# Substitutions in a minibinder against a flavin reductase

A tyrosine on a helix of the target, a flavin reductase from Micromonosporaceae, lay among aromatic side chains from the first two helices of a 94-residue minibinder. All structures and binding effects described here were predicted by computation, and none was measured in a laboratory.

Target sequence: MSGSRSHIPSRPLWYCHSCPGVPWPCPPARASLLAEYADDRTALAVYLGSNLYEALADLHRLRPNPGPDAAAVFARFLAWAVPPRAPYWPEGEPSRNQRP

Starting binder: SSRALRRFLRFMRLYERGVRKSSESRAKIYLEAFLPVAKYVYISFVSETSDESDDSEEVKKKIAKVADNEARNGPNVEAREDLMEALLRLIERR

Predicted complex (target, then binder):
Amino acid sequence: MSGSRSHIPSRPLWYCHSCPGVPWPCPPARASLLAEYADDRTALAVYLGSNLYEALADLHRLRPNPGPDAAAVFARFLAWAVPPRAPYWPEGEPSRNQRP
Amino acid sequence: SSRALRRFLRFMRLYERGVRKSSESRAKIYLEAFLPVAKYVYISFVSETSDESDDSEEVKKKIAKVADNEARNGPNVEAREDLMEALLRLIERR
Repeated sequence: MSGSRSHIPSRPLWYCHSCPGVPWPCPPARASLLAEYADDRTALAVYLGSNLYEALADLHRLRPNPGPDAAAVFARFLAWAVPPRAPYWPEGEPSRNQRP
Repeated sequence: SSRALRRFLRFMRLYERGVRKSSESRAKIYLEAFLPVAKYVYISFVSETSDESDDSEEVKKKIAKVADNEARNGPNVEAREDLMEALLRLIERR
């Protein structure tokens, strides 16, 4: 019934273009990105890191005081995309999506 | 892959622009996000490749060094650039 829709970010607020009121990356965008980068997870990580930087810049421009919470935006952009067999990191910085 | 390398080169340019050409408050945001992103890229690379090379171990050590130094002394541009180049070498070889 409905046609396919592109789930890309709508700047400068970084909501999903196709999901009203939903922050990018929305659930469909996450699924699409995992599928697109299935054999190239390093590239996905770098892409999401670049989007994080662009988002931080946009959000800071819109609201410079106190500015965006970098940790919160990091979790939103990257934490869901941890590879299934992420190595343990001994310095106490946990991988958040190692749980079923 | 050549895609990972192209994207990492763009990431390096975004970081440099954000740190060099931004106000102090905006540059601070880029500085605060750098290490978490660098760690995340490294973890993704090792998980994808199962790499155990000396280059991979070097990146791990540099991440730990940056984290320790910055917890005590604040951001260190030289150490961050050193880590960035080590990550580039790692991705470039693959």

That tyrosine was Tyr53, and binder Phe11, Tyr15 and Tyr30 gathered around it. Elsewhere the target offered acidic residues (Glu36, Asp40, Glu54), nonpolar ones (Val46, Phe74, Leu78) and a loop bearing Trp89. Each design was made by substituting binder residues in the running best, initially the starting sequence.

## Design 1: arginine 3 to tyrosine, glutamate 48 to arginine

Changing arginine 3 to tyrosine and glutamate 48 to arginine was predicted to weaken binding greatly. Arg3 had formed salt bridges with target Glu36 and Asp40, while Glu48 had hydrogen-bonded to target Thr42 and the backbone of Arg41 and Thr42. Although arginine removed a like-charge pairing with target Asp40, no reliable pose emerged, and neither substitution could be blamed alone.

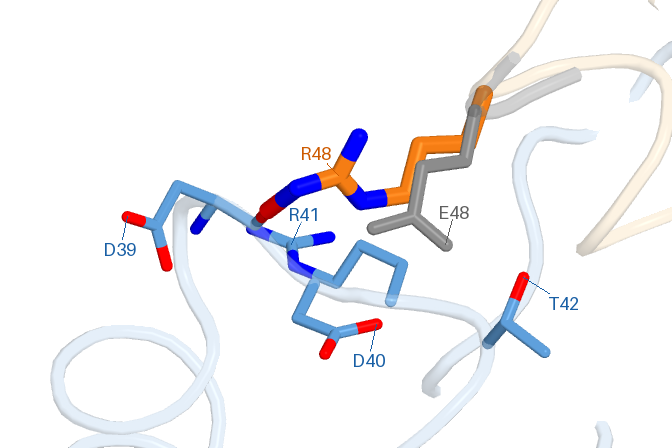
Glutamate 48 to arginine, with the old side chain gray, the new one orange, and target Asp39, Asp40, Arg41 and Thr42 blue. The close-ups each come from a single predicted structure, whose polar contacts are dashed; the text follows the consensus of the predictions, so the two can differ.

## Design 2: phenylalanine 11 to serine

With phenylalanine 11 changed to serine, the design ranked far lower than the running best. The ring had covered target Val46, Gly49, Ser50 and Tyr53, whereas serine reached only Ser50. The binder shifted, and its Ser1 and Arg3 lost their polar links to target Asp40. Glycine leaves a hollow on a helix surface, which serine was probably too small to fill.

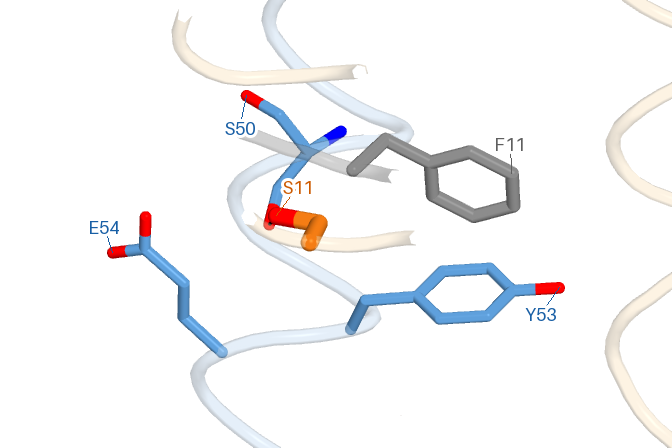
Phenylalanine 11 to serine near target Ser50, Tyr53 and Glu54, with the old binder laid onto the new pose.

## Design 3: arginine 10 to tyrosine, valine 41 to leucine

The pairing of arginine 10 to tyrosine with valine 41 to leucine ranked far lower. Arg10 had made a salt bridge with target Glu54, and Val41 had rested on target Ala45 and Val46. Lost charge or crowding by leucine could have been responsible, but the new complex was too uncertain to tell.

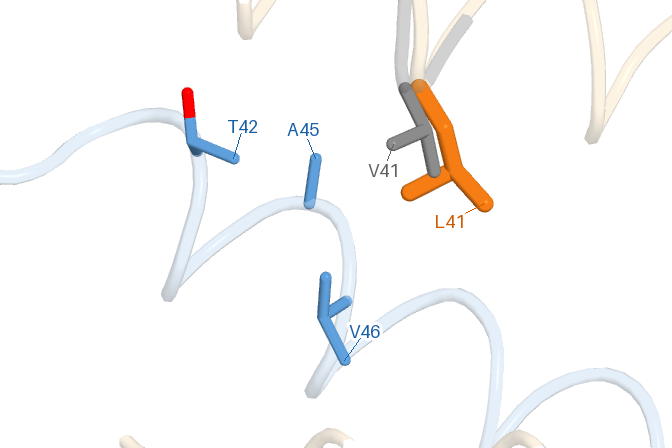
Valine 41 to leucine beside target Thr42, Ala45 and Val46.

## Design 4: tyrosine 30 to valine

Substituting tyrosine 30 to valine was predicted to weaken binding sharply. Tyr30 had lain against target Tyr53 and Ala57, with its own backbone hydrogen-bonded to Tyr53. Valine kept only the packing on Tyr53, suggesting that a short, branched side chain could not span this surface.

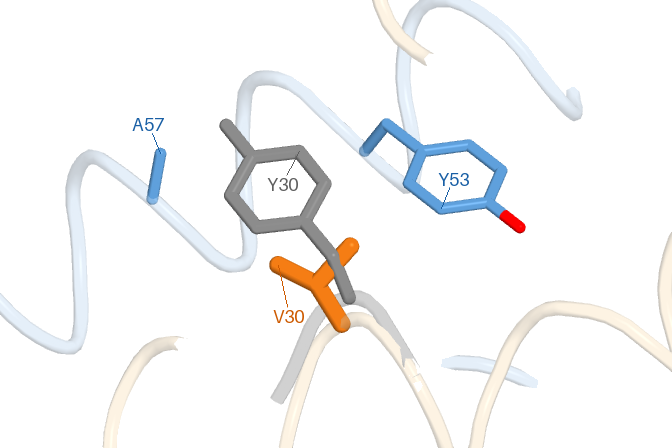
Tyrosine 30 to valine with target Tyr53 and Ala57.

## Design 5: tyrosine 30 to tryptophan

Taking tyrosine 30 to tryptophan also ranked far lower. The larger ring only grazed target Tyr53 and lost both the hydrogen bond and the contact with target Ala57. Read alongside valine, this implied that the position depended on tyrosine's particular fit more than on bulk or aromaticity.

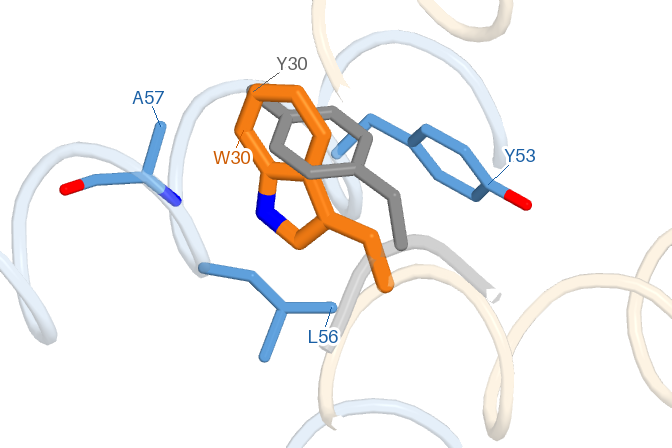
Tyrosine 30 to tryptophan with target Tyr53, Leu56 and Ala57.

## Design 6: phenylalanine 11 to tyrosine

Predicted binding weakened greatly on changing phenylalanine 11 to tyrosine. The new residue stayed on target Tyr53 and gained a hydrogen bond to Glu54, but left Val46, Gly49 and Ser50. Binder Ser1 and Arg3 again lost their polar links to target Asp40. The hydroxyl may have drawn the ring out of its hollow, at a cost the new bond did not repay.

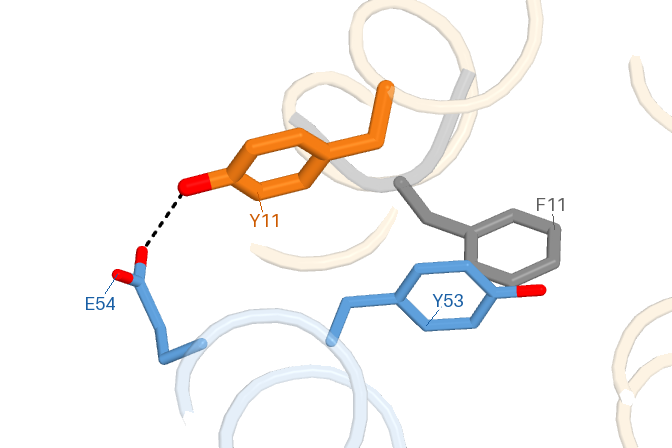
Phenylalanine 11 to tyrosine near target Tyr53 and Glu54, with the old binder laid onto the new pose.

## Design 7: glutamate 48 to leucine

On its own, glutamate 48 to leucine ranked far below the running best. Leucine touched target Asp40 and Arg41, but its side chain could not hydrogen-bond to Thr42 or the neighbouring backbone. A carboxylate suits the exposed amides at the start of a helix, and those bonds apparently outweighed any repulsion from target Asp40.

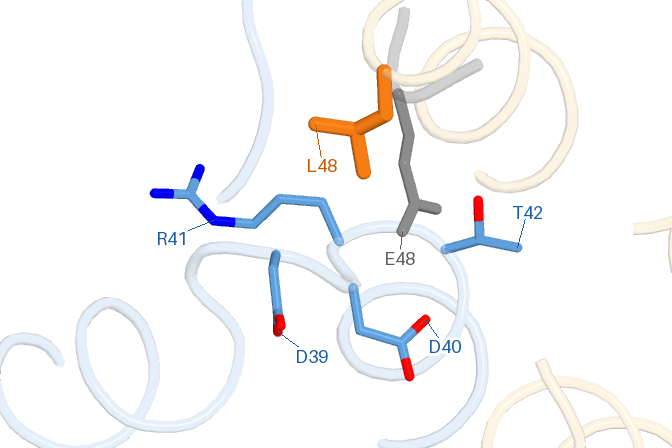
Glutamate 48 to leucine beside target Asp39, Asp40, Arg41 and Thr42.

## Design 8: arginine 7 to valine

The substitution of arginine 7 to valine was predicted to weaken binding severely. Arg7 had hydrogen-bonded to target Tyr37 and lain across Val46 and Tyr47. The variant could not be placed with confidence, so valine's short reach and lack of a polar group remained only a plausible explanation.

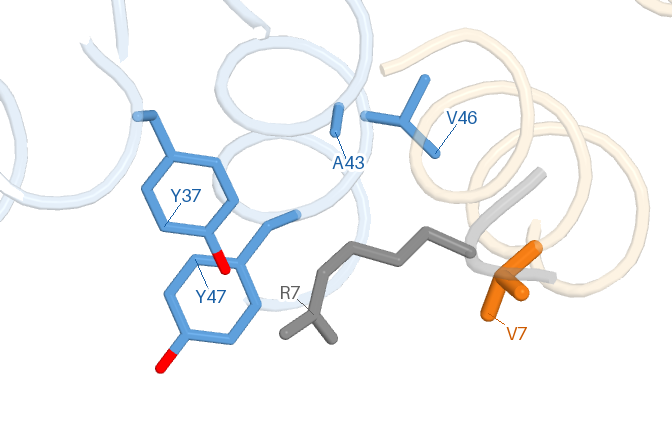
Arginine 7 to valine near target Tyr37, Ala43, Val46 and Tyr47, with the variant laid onto the earlier design's pose.

## Design 9: phenylalanine 45 to tyrosine, lysine 60 to isoleucine

A much lower ranking followed from phenylalanine 45 to tyrosine together with lysine 60 to isoleucine. Phe45 had leaned on target Thr42, and Lys60, in the binder's third helix, on target Trp89. Without a dependable pose, the contacts could not explain the drop.

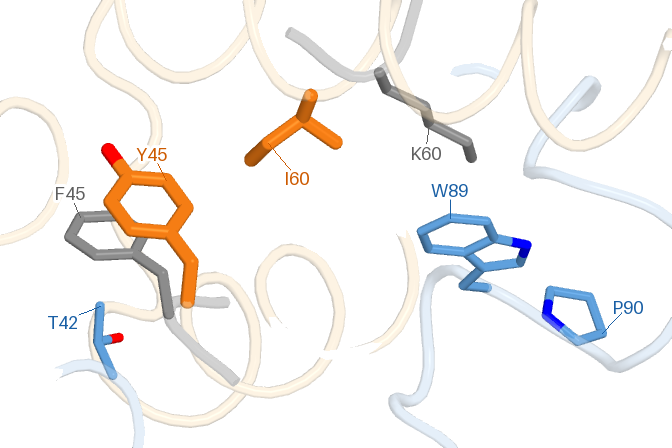
Lysine 60 to isoleucine and phenylalanine 45 to tyrosine with target Thr42, Trp89 and Pro90.

## Design 10: lysine 39 to tyrosine, lysine 60 to leucine

Changing lysine 39 to tyrosine and lysine 60 to leucine left the ranking about level. Both lysines had touched target Trp89. Afterwards Tyr39 merely brushed target Tyr88, and Leu60 had no consistent partner, so the lysine contacts seemed dispensable. The starting sequence remained the running best.

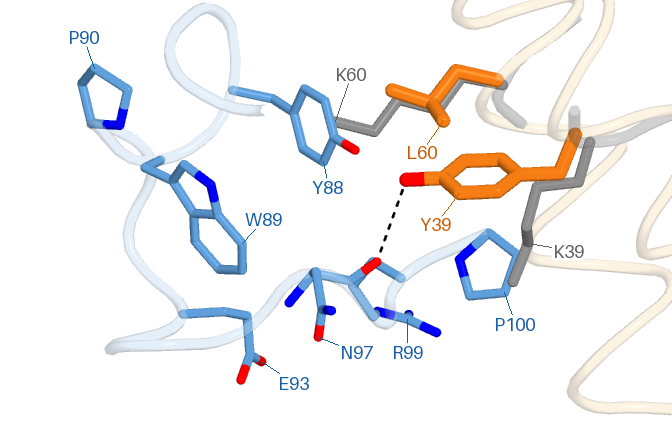
Lysine 39 to tyrosine and lysine 60 to leucine, with target residues including Tyr88, Trp89 and Pro90.

## Design 11: phenylalanine 34 to tyrosine, serine 47 to lysine

Together, phenylalanine 34 to tyrosine and serine 47 to lysine were predicted to weaken binding greatly. Position 34 went from a glancing contact with target Tyr53 to a hydrogen bond through its own backbone. Ser47 had sat against target Pro83 and bonded to the backbone of Arg85, while lysine scarcely met Pro83. Binder Arg26 also left target Ala57. These losses may have mattered, but the substitutions were not separated.

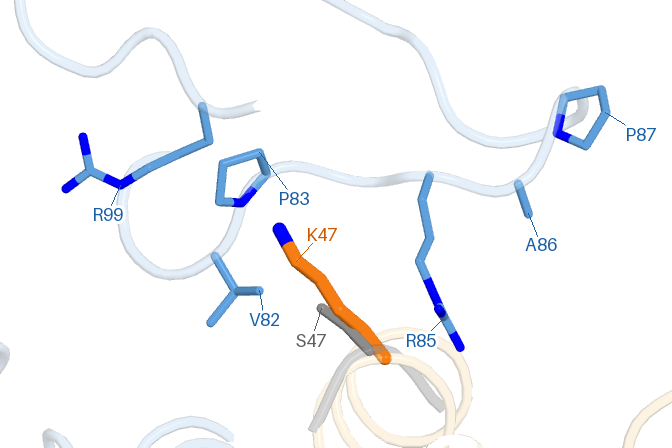
Serine 47 to lysine, with target residues including Val82, Pro83, Arg85 and Pro87.

## Design 12: serine 1 to arginine, alanine 33 to phenylalanine

The design carrying serine 1 to arginine and alanine 33 to phenylalanine ranked far lower. Ser1 had hydrogen-bonded to target Asp40, and Ala33 had been tucked against target Tyr53. A ring might have crowded that space, though no trustworthy pose was available to support the idea.

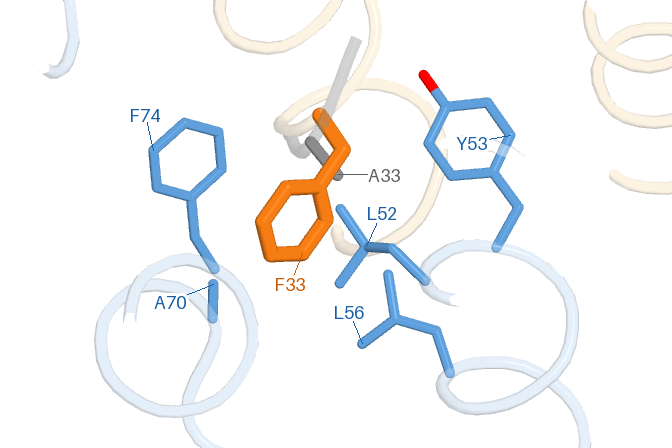
Alanine 33 to phenylalanine among target Leu52, Tyr53, Leu56, Ala70 and Phe74.

## Design 13: phenylalanine 11 to isoleucine, isoleucine 29 to valine

Combining phenylalanine 11 to isoleucine with isoleucine 29 to valine was predicted to weaken binding by a wide margin. Ile11 reached the same target residues as phenylalanine, and Val29 kept target Leu56 and Pro68 while losing His60. Such modest changes did not readily explain the result, although isoleucine may have fitted less closely than a flat ring.

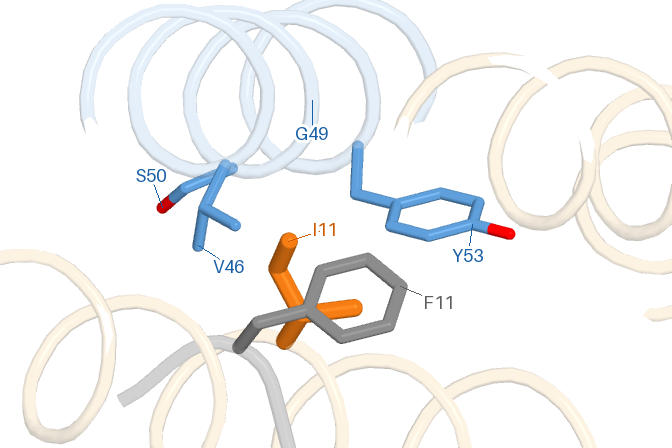
Phenylalanine 11 to isoleucine against target Val46, Gly49, Ser50 and Tyr53.

## Design 14: arginine 7 to histidine

Changing arginine 7 to histidine was predicted to strengthen binding. Histidine preserved the hydrogen bond to target Tyr37 and the packing on Val46 and Tyr47, and added Ala43. Further along the helix, binder Arg10 gained contact with target Ser50 and a hydrogen bond to Asn51, and binder Leu14 reached target Tyr53. Binder Ala4 and Ile91 parted from target Thr42.

Unlike valine, histidine could still hydrogen-bond, and being more compact than arginine it perhaps let the helix settle more closely. This design became the running best, and His7 was carried forward.

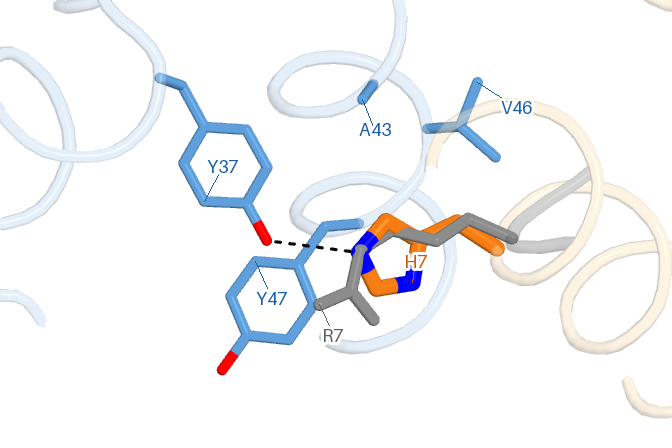
Arginine 7 to histidine among target Tyr37, Ala43, Val46 and Tyr47.

## Design 15: proline 36 to leucine, tyrosine 40 to alanine

With proline 36 changed to leucine and tyrosine 40 to alanine, the design ranked higher than the His7 running best. Leucine, like proline, lay on target Phe74. Alanine retained target Phe74 and Leu78 but gave up tyrosine's contacts with Ala45 and Ala81 and its hydrogen bonds to the target backbone. Binder Val37 traded target Phe74 for Leu78, and binder Tyr30 gained target Leu56.

Leucine and alanine both favor helices, so the binder's second helix may have become more regular and better seated. Neither could be credited alone, and both were carried into the new running best.

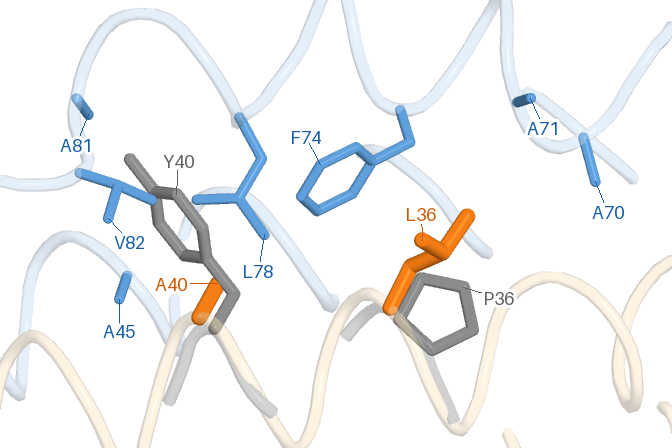
Tyrosine 40 to alanine and proline 36 to leucine, with target residues including Ala45, Phe74, Leu78 and Val82.

## Design 16: valine 41 to isoleucine, serine 47 to alanine

Predicted binding was essentially unchanged by valine 41 to isoleucine with serine 47 to alanine. Isoleucine occupied valine's place on target Ala45 and Val46, and alanine touched target Pro83 as serine had. The preserved contacts were consistent with a level outcome, and neither substitution was kept.

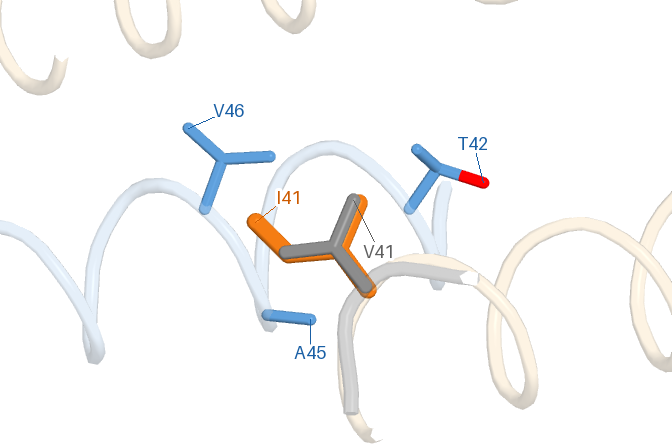
Valine 41 to isoleucine beside target Thr42, Ala45 and Val46.

## Design 17: serine 25 to arginine, valine 46 to arginine

The binder with serine 25 changed to arginine and valine 46 to arginine ranked about the same as the running best. Position 25 lost its hydrogen bond to target His60 and only skimmed Asn65 and Pro66. Binder position 46, previously without a stable partner, reached target Tyr88. Gains and losses here and elsewhere may have cancelled, and the running best stood.

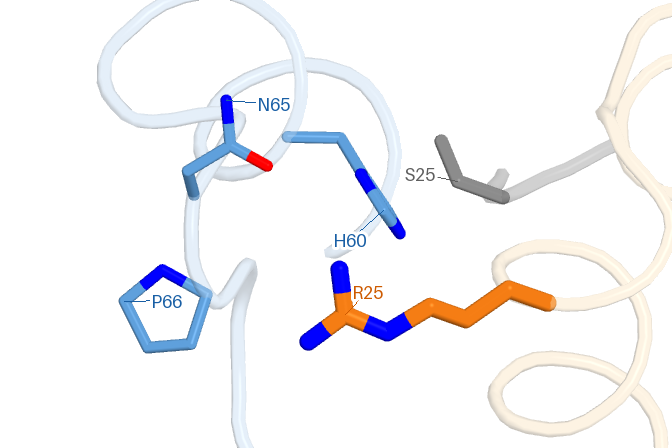
Serine 25 to arginine near target His60, Asn65 and Pro66.

## The final design

Design 15 was the best overall and ranked far higher than the start. It carried arginine 7 to histidine, proline 36 to leucine and tyrosine 40 to alanine.

Final binder: SSRALRHFLRFMRLYERGVRKSSESRAKIYLEAFLLVAKAVYISFVSETSDESDDSEEVKKKIAKVADNEARNGPNVEAREDLMEALLRLIERR

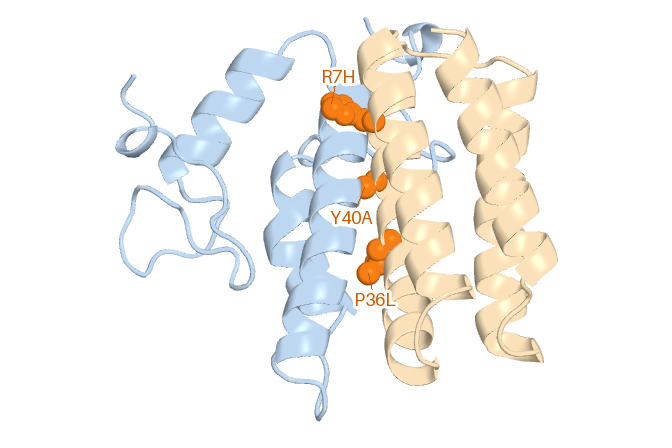
The whole final complex, with the target pale blue, the binder pale orange and the side chains that differ from the start as orange spheres.

## What this target wants from a binder

The predictions favored two binder helices fitted closely around target Tyr53, with phenylalanine at binder position 11 and tyrosine at 30. Smaller and larger replacements ranked far lower at both. At position 7 they favored histidine, compact yet able to bond to target Tyr37, over arginine and especially valine. At 48 they favored glutamate, bonded to the start of the target helix despite the nearby Asp40. Leucine 36 and alanine 40 were favored as a pair against target Phe74 and Leu78.

Binder Arg3 and Arg10 supplied salt bridges, and small Ala33 sat near target Tyr53. Keeping them appeared prudent, although each was changed only alongside another residue. Binder positions 25, 39, 46 and 60 tolerated some paired changes, as did 41 and 47 with isoleucine and alanine. The predictions argued against trading a well-seated ring for an extra hydrogen bond, and against removing a like charge without regard to the bonds it made.